# Designing a nanobody against a YciI family protein

The nanobody covers a surface of the target, a YciI family protein from *Mucilaginibacter*, that is built mostly from β-strands, with a helix alongside. Hydrophobic side chains lie among charged ones here, and one strand offers backbone groups for hydrogen bonding.

Target sequence: MTPVSAYKEPHHVMLVFEEKETVNPQHTCINERVNYYENLKNRGKVLLSGNFWNQAHDFIIVYVSSDTELEQIIDNDPAVRNNLLELVKAMPF

Starting nanobody: QVQLVESGGGSVQAGGSLRLSCAASGYVSSIYRIAWFRQAPGKGDERVAVIVTAVGYTNYADSVKGRFTISQDNAKNTVYLQMNSLKPEDTALYYCASDGEDFFNVKYINWGQGTQVTVSS

Predicted complex (target, then binder):
């Protein structure tokens, strides 16, 4: 048993996303992204999601129990997969 | 203020490897991400890799994906760039940058002086 292992209690992470350069947003994934985060919210994995396409950066608060789970949530975000947004800041709390 | 100091550059033949270091000092608690940029002679800057320090999330430019790996050692306040399968096109001044203390400000405000990488055929 490795007591120094990074076993983490479930916790919240505030994520901030930035729009990648001036890309034509005609090929947006807005509905897919809404459905993605609604499904996560229904499973208790999203506490709050913020405003998207204004001058402020997008932010989402997720509830995760491991770094692997967090990475999967970010990587499967349709806007990340389509190279429209990237994660730029994160704050666990 | 934050200071960033790069090291580990040098000359290597194509196919070789180098590991760059970006050591951060000063007000390091204000850093949310650190990125590696490169500038080849006569060309604009390119961000080659970035790490979001609190959670370890990484991203790469397409030109280096699969060959370069960014990582961090929080005990040493240092970010590394492992560069494998180097090509002559990778010849550039490599420098690191970090963002500022305002959580919602995503500008890079701290910049290192850089370390030269030269890849010969």
């Amino acid at each position: 048993m490795t007591p120094v292992s990074a076993y983490k209690e479930p916790h919240h992470v505030m994520l901030v996303f930035e729009e990648k350069e001036t890309v034509n947003p005609q090929h947006t994934c807005i509905n897919e992204r809404v459905n993605y985060y609604e499904n996560l919210k229904n499973r208790g994995k999203v506490l709050l999601s913020g405003n998207f396409w204004n001058q402020a950066h997008d932010f989402i608060i997720v509830y995760v129990s491991s770094d692997t789970e967090l990475e999967q949530i970010i990587d499967n975000d349709p806007a990340v997969r389509n190279n429209l947004l990237e994660l730029v800041k994160a704050m666990p709390f | 203020q934050v200071q960033l100091v790069e090291s580990g550059g040098g000359s290597v033949q194509a196919g070789g490897s180098l590991r760059l270091s970006c050591a951060a000092s000063g007000y390091v608690s204000s850093i949310y991400r650190i990125a590696w940029f490169r500038q080849a002679p006569g060309k604009g800057d390119e961000r080659v890799a970035v790490i979001v320090t609190a959670v370890g999330y990484t991203n790469y430019a397409d030109s280096v994906k699969g060959r370069f790996t960014i990582s961090q050692d929080n005990a040493k306040n240092t970010v590394y760039l492992q560069m494998n399968s180097l090509k002559p096109e990778d010849t550039a001044l490599y420098y690191c940058a970090s963002d500022g203390e305002d959580f919602f400000n995503v500008k890079y405000i701290n910049w290192g002086q850089g370390t030269q990488v030269t890849v010969s055929s």

All structures and binding outcomes here come from computation, not from experiment. Residues are numbered sequentially along each chain, without an antibody numbering scheme.

In the starting model, all three of the binder's complementarity-determining regions (CDRs) meet the target strand running from E86 to P92. CDR2 also reaches the target helix bearing L70, I74 and D75, while CDR3 extends over target M14, V16, E18 and H57. This design is the initial running best.

## Trial 1: N59H, D102T, F104V, N105G

Combining N59H in CDR2 with D102T, F104V and N105G in CDR3 is predicted to be very harmful. Originally, binder N59 hydrogen-bonds to target E86, F104 rests against target M14, and D102 and N105 make backbone hydrogen bonds to target K89. The variant cannot be placed reliably, and no single substitution can be blamed.

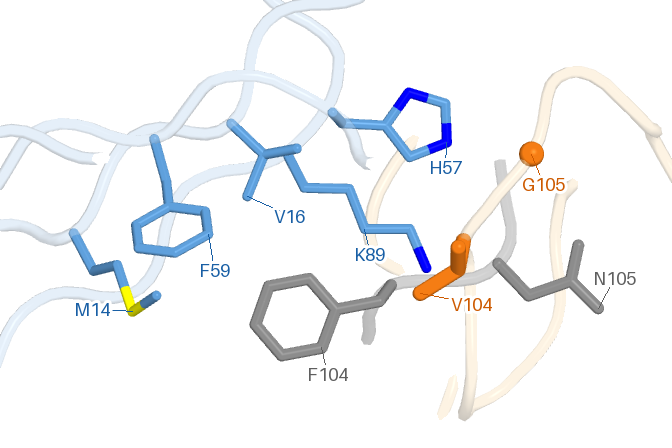
F104V and N105G are overlaid on the earlier pose, with old side chains in gray, new ones in orange and target M14, V16, H57, F59 and K89 in blue. These views use one predicted model apiece and draw its polar contacts as dashes; the text counts only contacts that most of the models share.

## Trial 2: Y57L

Y57L, in CDR2, is strongly disfavored by the calculation. The tyrosine lies against target I74, D75 and L87 and hydrogen-bonds to D75. Leucine is hydrophobic but offers the carboxylate no partner. That may explain the loss, although there is no dependable model of the new complex.

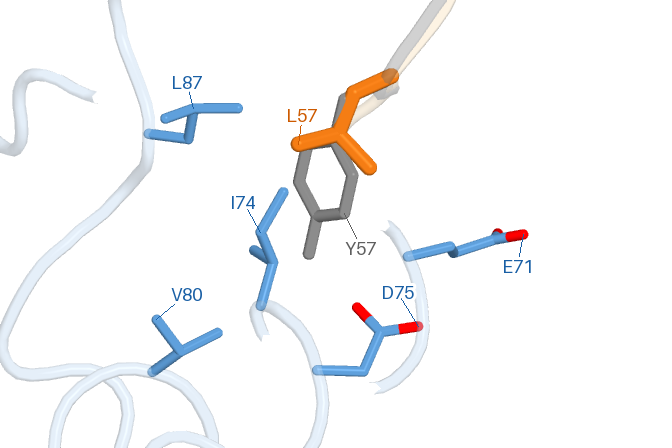
Y57L is superimposed on the earlier pose beside target I74, D75 and L87.

## Trial 3: R33G, D99S, F104Y, V106E

With R33G in CDR1 and D99S, F104Y and V106E in CDR3, the nanobody is expected to be a much weaker binder. The substitutions remove the arginine touching target V88 and the charge paired with target K89. They also alter the ring beside target M14 and put an acid where valine meets target E18. Any of these could matter, and the resulting binding geometry is uncertain.

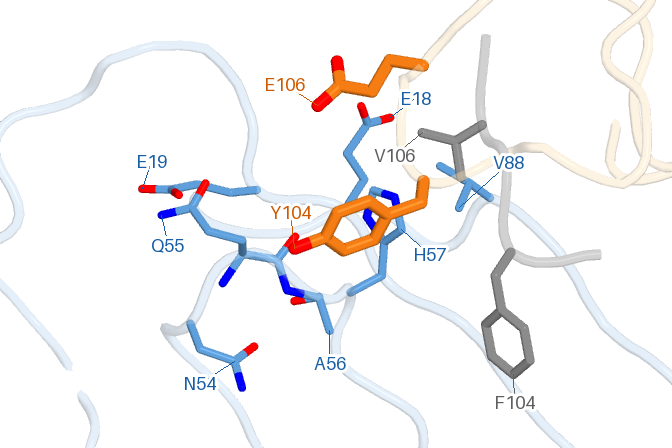
F104Y and V106E are mapped onto the earlier pose near target E18, Q55, H57 and V88.

## Trial 4: V106H

The CDR3 substitution V106H is far inferior by the score, so the starting design remains the running best. Valine fits among target E18, H57 and V88. The larger imidazole ring may crowd this space, though the prediction gives no trustworthy arrangement to inspect.

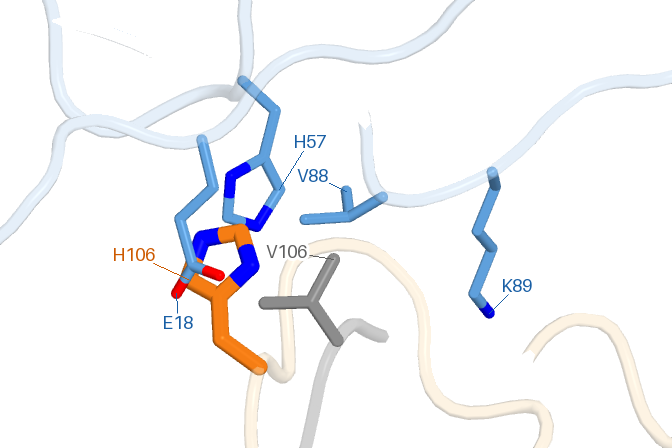
V106H is set into the earlier pose among target E18, H57, V88 and K89.

## Trial 5: Y57R

Y57R is predicted to be helpful and is carried forward. Arginine keeps this CDR2 position against target I74 and L87 while replacing the hydrogen bond to target D75 with a salt bridge. Taken with the leucine result, this suggests that the site rewards a nonpolar stem ending in a polar, preferably positive, group. Elsewhere, binder N59 gains packing against target E86, while binder A54 and V55 lose touch with target P92 and L70, respectively.

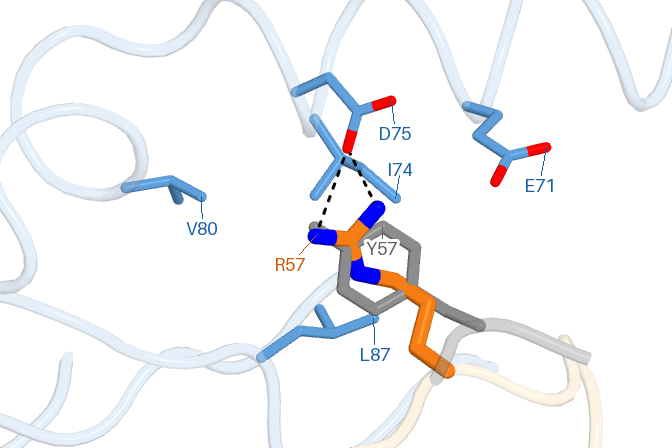
Y57R is shown with target E71, I74, D75 and L87.

## Trial 6: D99I

On the new running best, D99I in CDR3 is predicted to be severely harmful. The aspartate lies against target K89 and forms a salt bridge with it. Isoleucine cannot balance the lysine's charge, a likely reason that no convincing complex emerges.

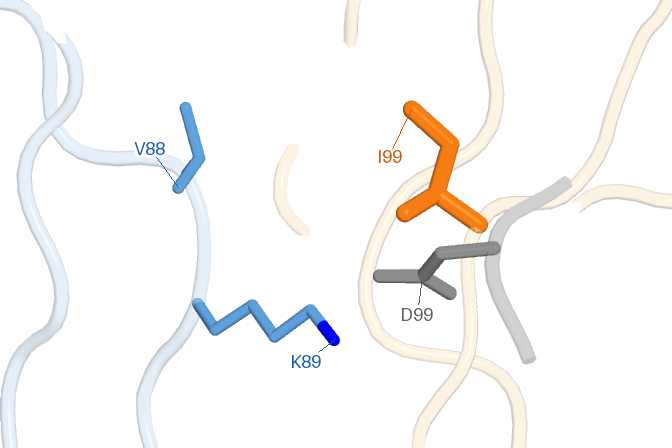
D99I is overlaid on the earlier pose next to target V88 and K89.

## Trial 7: V55D

The calculation heavily disfavors V55D in CDR2. Valine contacts target A90, in a hydrophobic neighborhood that includes target L70 and L87. The variant's placement is unresolved, but a carboxylate here would probably shed water with little compensation.

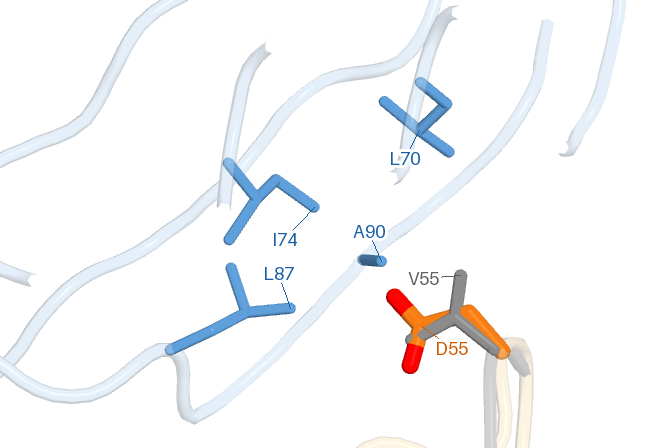
V55D is placed on the earlier pose near target L70, I74, L87 and A90.

## Trial 8: Y32W

Y32W in CDR1 is predicted to be harmless, about level with the running best, and is not kept. Tyrosine covers target K89 and M91, and tryptophan covers both while also reaching target A90. There seems to be room for the larger ring, but little to gain from it.

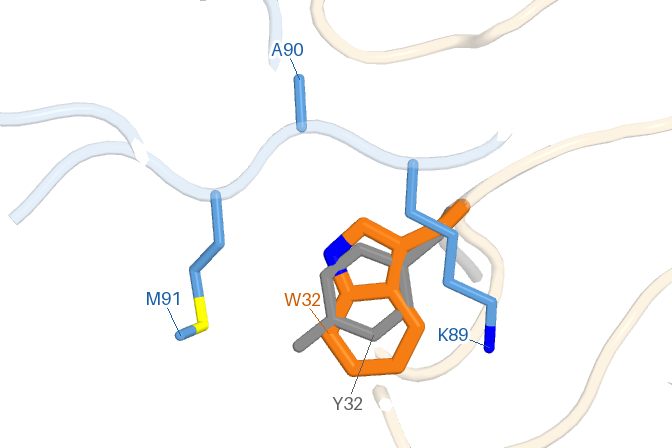
Y32W appears alongside target K89, A90 and M91.

## Trial 9: F103I

The F103I variant is expected to be a far weaker binder. This CDR3 phenylalanine spreads across target M14, V16, K89, A90 and M91 and makes a backbone hydrogen bond to K89. Isoleucine branches close to the backbone and may have an awkward shape for this patch, although its own contacts cannot be modelled with confidence.

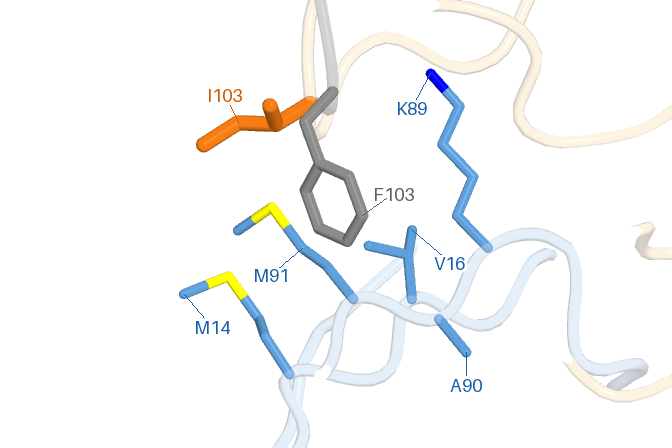
F103I is superimposed on the earlier pose with target M14, V16, K89, A90 and M91.

## Trial 10: R33N, V55I, F103L, V106T

Together, R33N, V55I, F103L and V106T are far superior by the score, and all four enter the running best. In CDR1, R33 has by now a salt bridge to target E18 as well as packing against target V88, and N33 exchanges these for a hydrogen bond to the V88 backbone. In CDR3, T106 keeps valine's contacts with target H57 and V88 and gives E18 a new hydrogen-bond partner, as suits a side chain shaped like valine but bearing a hydroxyl.

In CDR2, the longer I55 reaches target L70 as well as A90. Binder L103 retains target M14 and M91 but gives up phenylalanine's other contacts, including the backbone hydrogen bond to target K89. Binder G100 gains such a bond, while binder V52 and A54 pick up target A90 and P92, respectively. The predicted gain belongs to the set and cannot be assigned to one member.

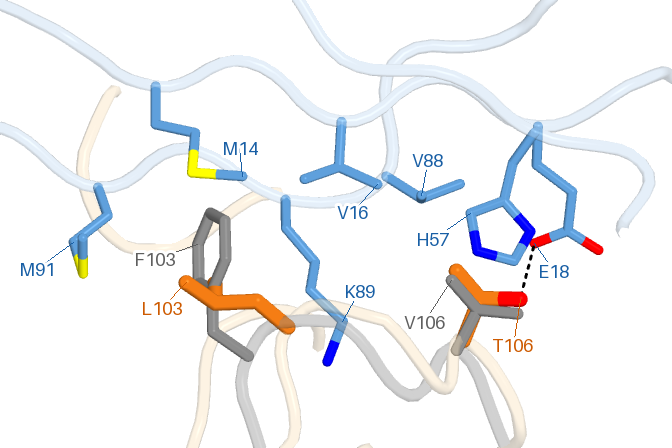
F103L and V106T are shown with target M14, E18, H57, V88 and M91.

## Trial 11: N59H, G100E, L103I, N105Y

N59H in CDR2 with G100E, L103I and N105Y in CDR3 is strongly disfavored by the calculation. Locally, things look reasonable. Binder H59 meets target E86 more fully than asparagine does and hydrogen-bonds to the target L87 backbone. Binder E100 and I103 preserve their predecessors' contacts, and Y105 adds packing against target F52 and H57.

Elsewhere, binder R47 gains a salt bridge to target E18, but binder T106 loses its hydrogen bond there. Binder A54 and I55 separate from target P92 and L70, and binder K65 approaches the similarly charged target K20. These scattered costs may outweigh the added contacts.

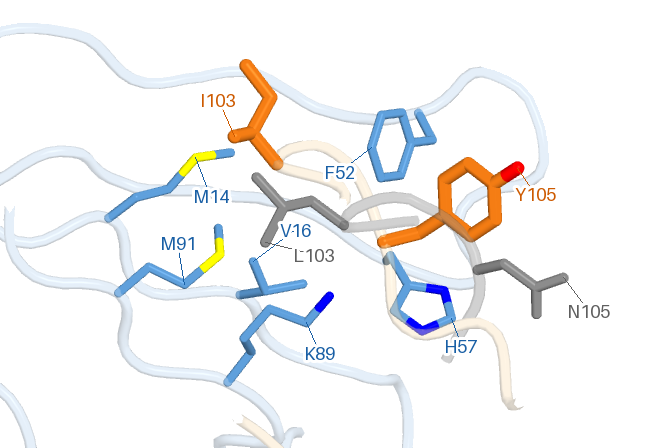
L103I and N105Y are drawn with target M14, F52, H57, K89 and M91.

## Trial 12: D102Q

D102Q in CDR3 is predicted to be very harmful. Glutamine preserves the backbone hydrogen bond to target K89, binder N59 gains packing against target E86, and binder T106 gains a hydrogen bond to target H57. These contacts do not account for the decline.

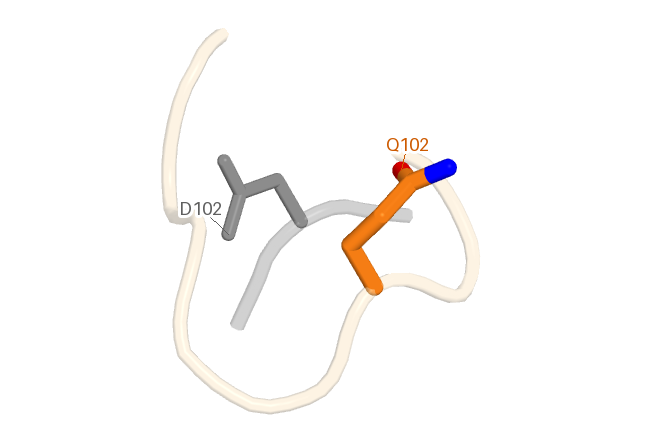
D102Q is shown with no target residue near enough to be drawn.

## Trial 13: V52I, I55V, L103F, T106V

Adding V52I in CDR2 to the reversions I55V, L103F and T106V is expected to give a much weaker binder. Binder I52 loses target A90, and V55 loses target L70. Binder V106 touches target V88 and K89 but forfeits the contact with target H57 and the hydrogen bond to target E18, while F103 covers the same methionines as leucine. Binder F104 gains target F59, and binder R57 leaves target L87. Thinner CDR2 packing and the missing hydrogen bond are plausible causes that this trial cannot separate.

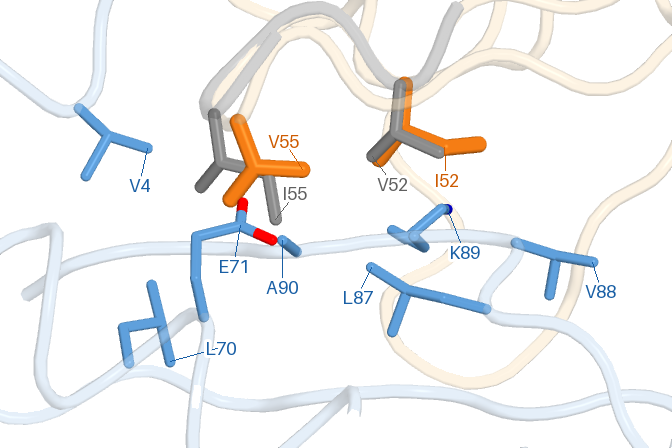
V52I and I55V are seen beside target L70, L87, V88, K89 and A90.

## Trial 14: D99E

D99E is far inferior to the running best by the score. Glutamate keeps the charge that aspartate presents to target K89, yet the variant has no reliable docked structure. Its extra methylene may put the carboxylate out of position, which would mean that charge alone is insufficient.

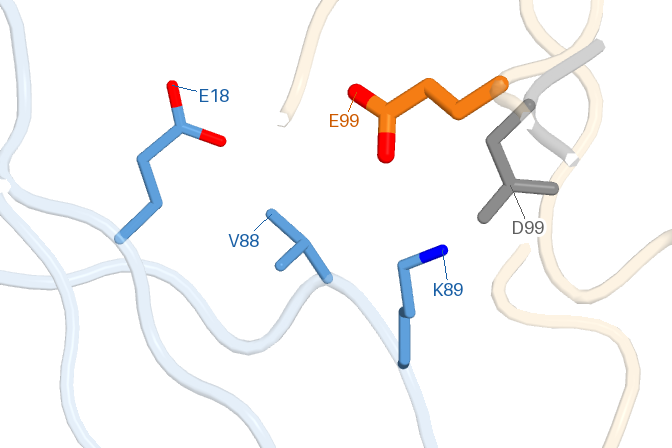
D99E is mapped onto the earlier pose near target E18, V88 and K89.

## Trial 15: D99N

The calculation sharply disfavors D99N. Asparagine is close to aspartate in size and touches target K89, but the salt bridge is gone. A backbone hydrogen bond to that lysine also shifts from binder G100 to L103. Alongside the isoleucine and glutamate results, this suggests that the position needs both negative charge and a short reach.

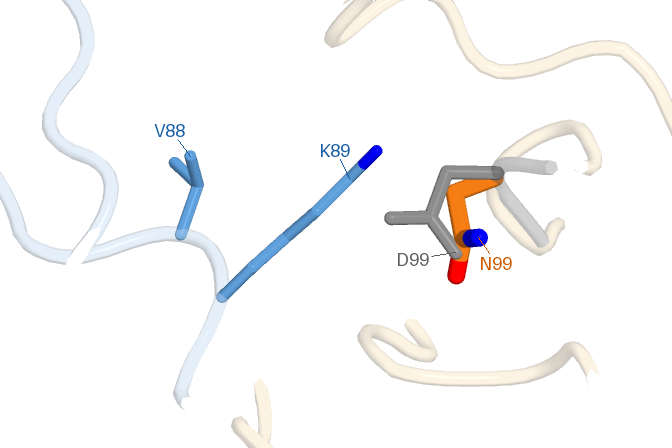
D99N is shown next to target V88 and K89.

## Trial 16: Y32I

Y32I in CDR1 is predicted to be highly harmful. Isoleucine keeps the contact with target K89 but misses target M91, which both tyrosine and tryptophan reach. Binder A54 loses target A90, and binder T106 loses its hydrogen bond to target E18 and its packing against target V88, although binder N59 gains contacts with target E86 and L87. A broad aromatic side chain may help seat the wider interface.

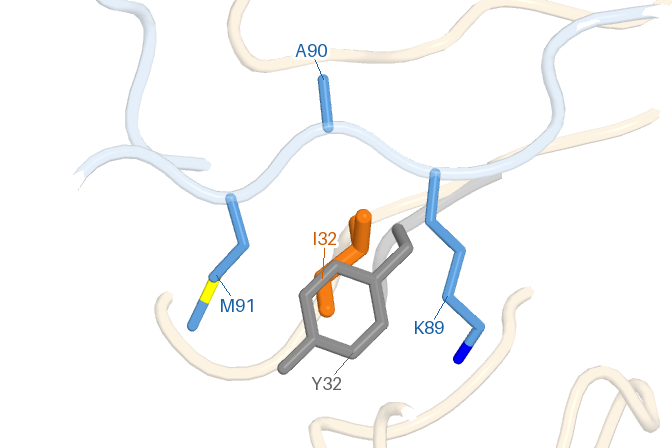
Y32I is drawn with target K89, A90 and M91.

## The overall best design

The best design comes from trial 10. It carries R33N, V55I, Y57R, F103L and V106T, has a confidently modelled interface, and is expected to be a much stronger binder than the starting nanobody.

Final sequence: QVQLVESGGGSVQAGGSLRLSCAASGYVSSIYNIAWFRQAPGKGDERVAVIVTAIGRTNYADSVKGRFTISQDNAKNTVYLQMNSLKPEDTALYYCASDGEDLFNTKYINWGQGTQVTVSS

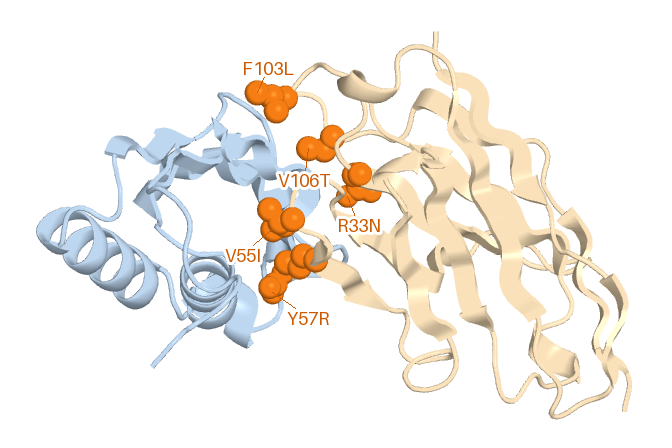
The whole final complex is shown with the target in pale blue, the binder in pale orange and the side chains that differ from the start as orange spheres.

## What this target wants from a binder

The predictions favor an interface organized around target K89. Binder D99 supplies a short acidic partner, G100, D102 and N105 add backbone hydrogen bonds, and an aromatic residue at binder position 32 spans the lysine and target M91.

At the helix, they favor arginine at binder position 57, which in the final model lies against target I74 and L87 and pairs with target E71 and D75. Binder V52, A54 and I55 provide hydrophobic cover around target A90. Binder N33, I55, L103 and T106 are favored as a set, with leucine on the target's M14 and M91 and a small hydroxyl-bearing side chain beside target E18. Binder R47 pairs with target E86 and binder F104 rests on target F52, though neither is tested alone.

The predictions argue against changing the charge or length of binder D99, and against glutamine at binder position 102, for reasons that remain unclear. They also disfavor an acid at binder position 55, leucine at 57, isoleucine at 32 or 103, and a bulky histidine at 106.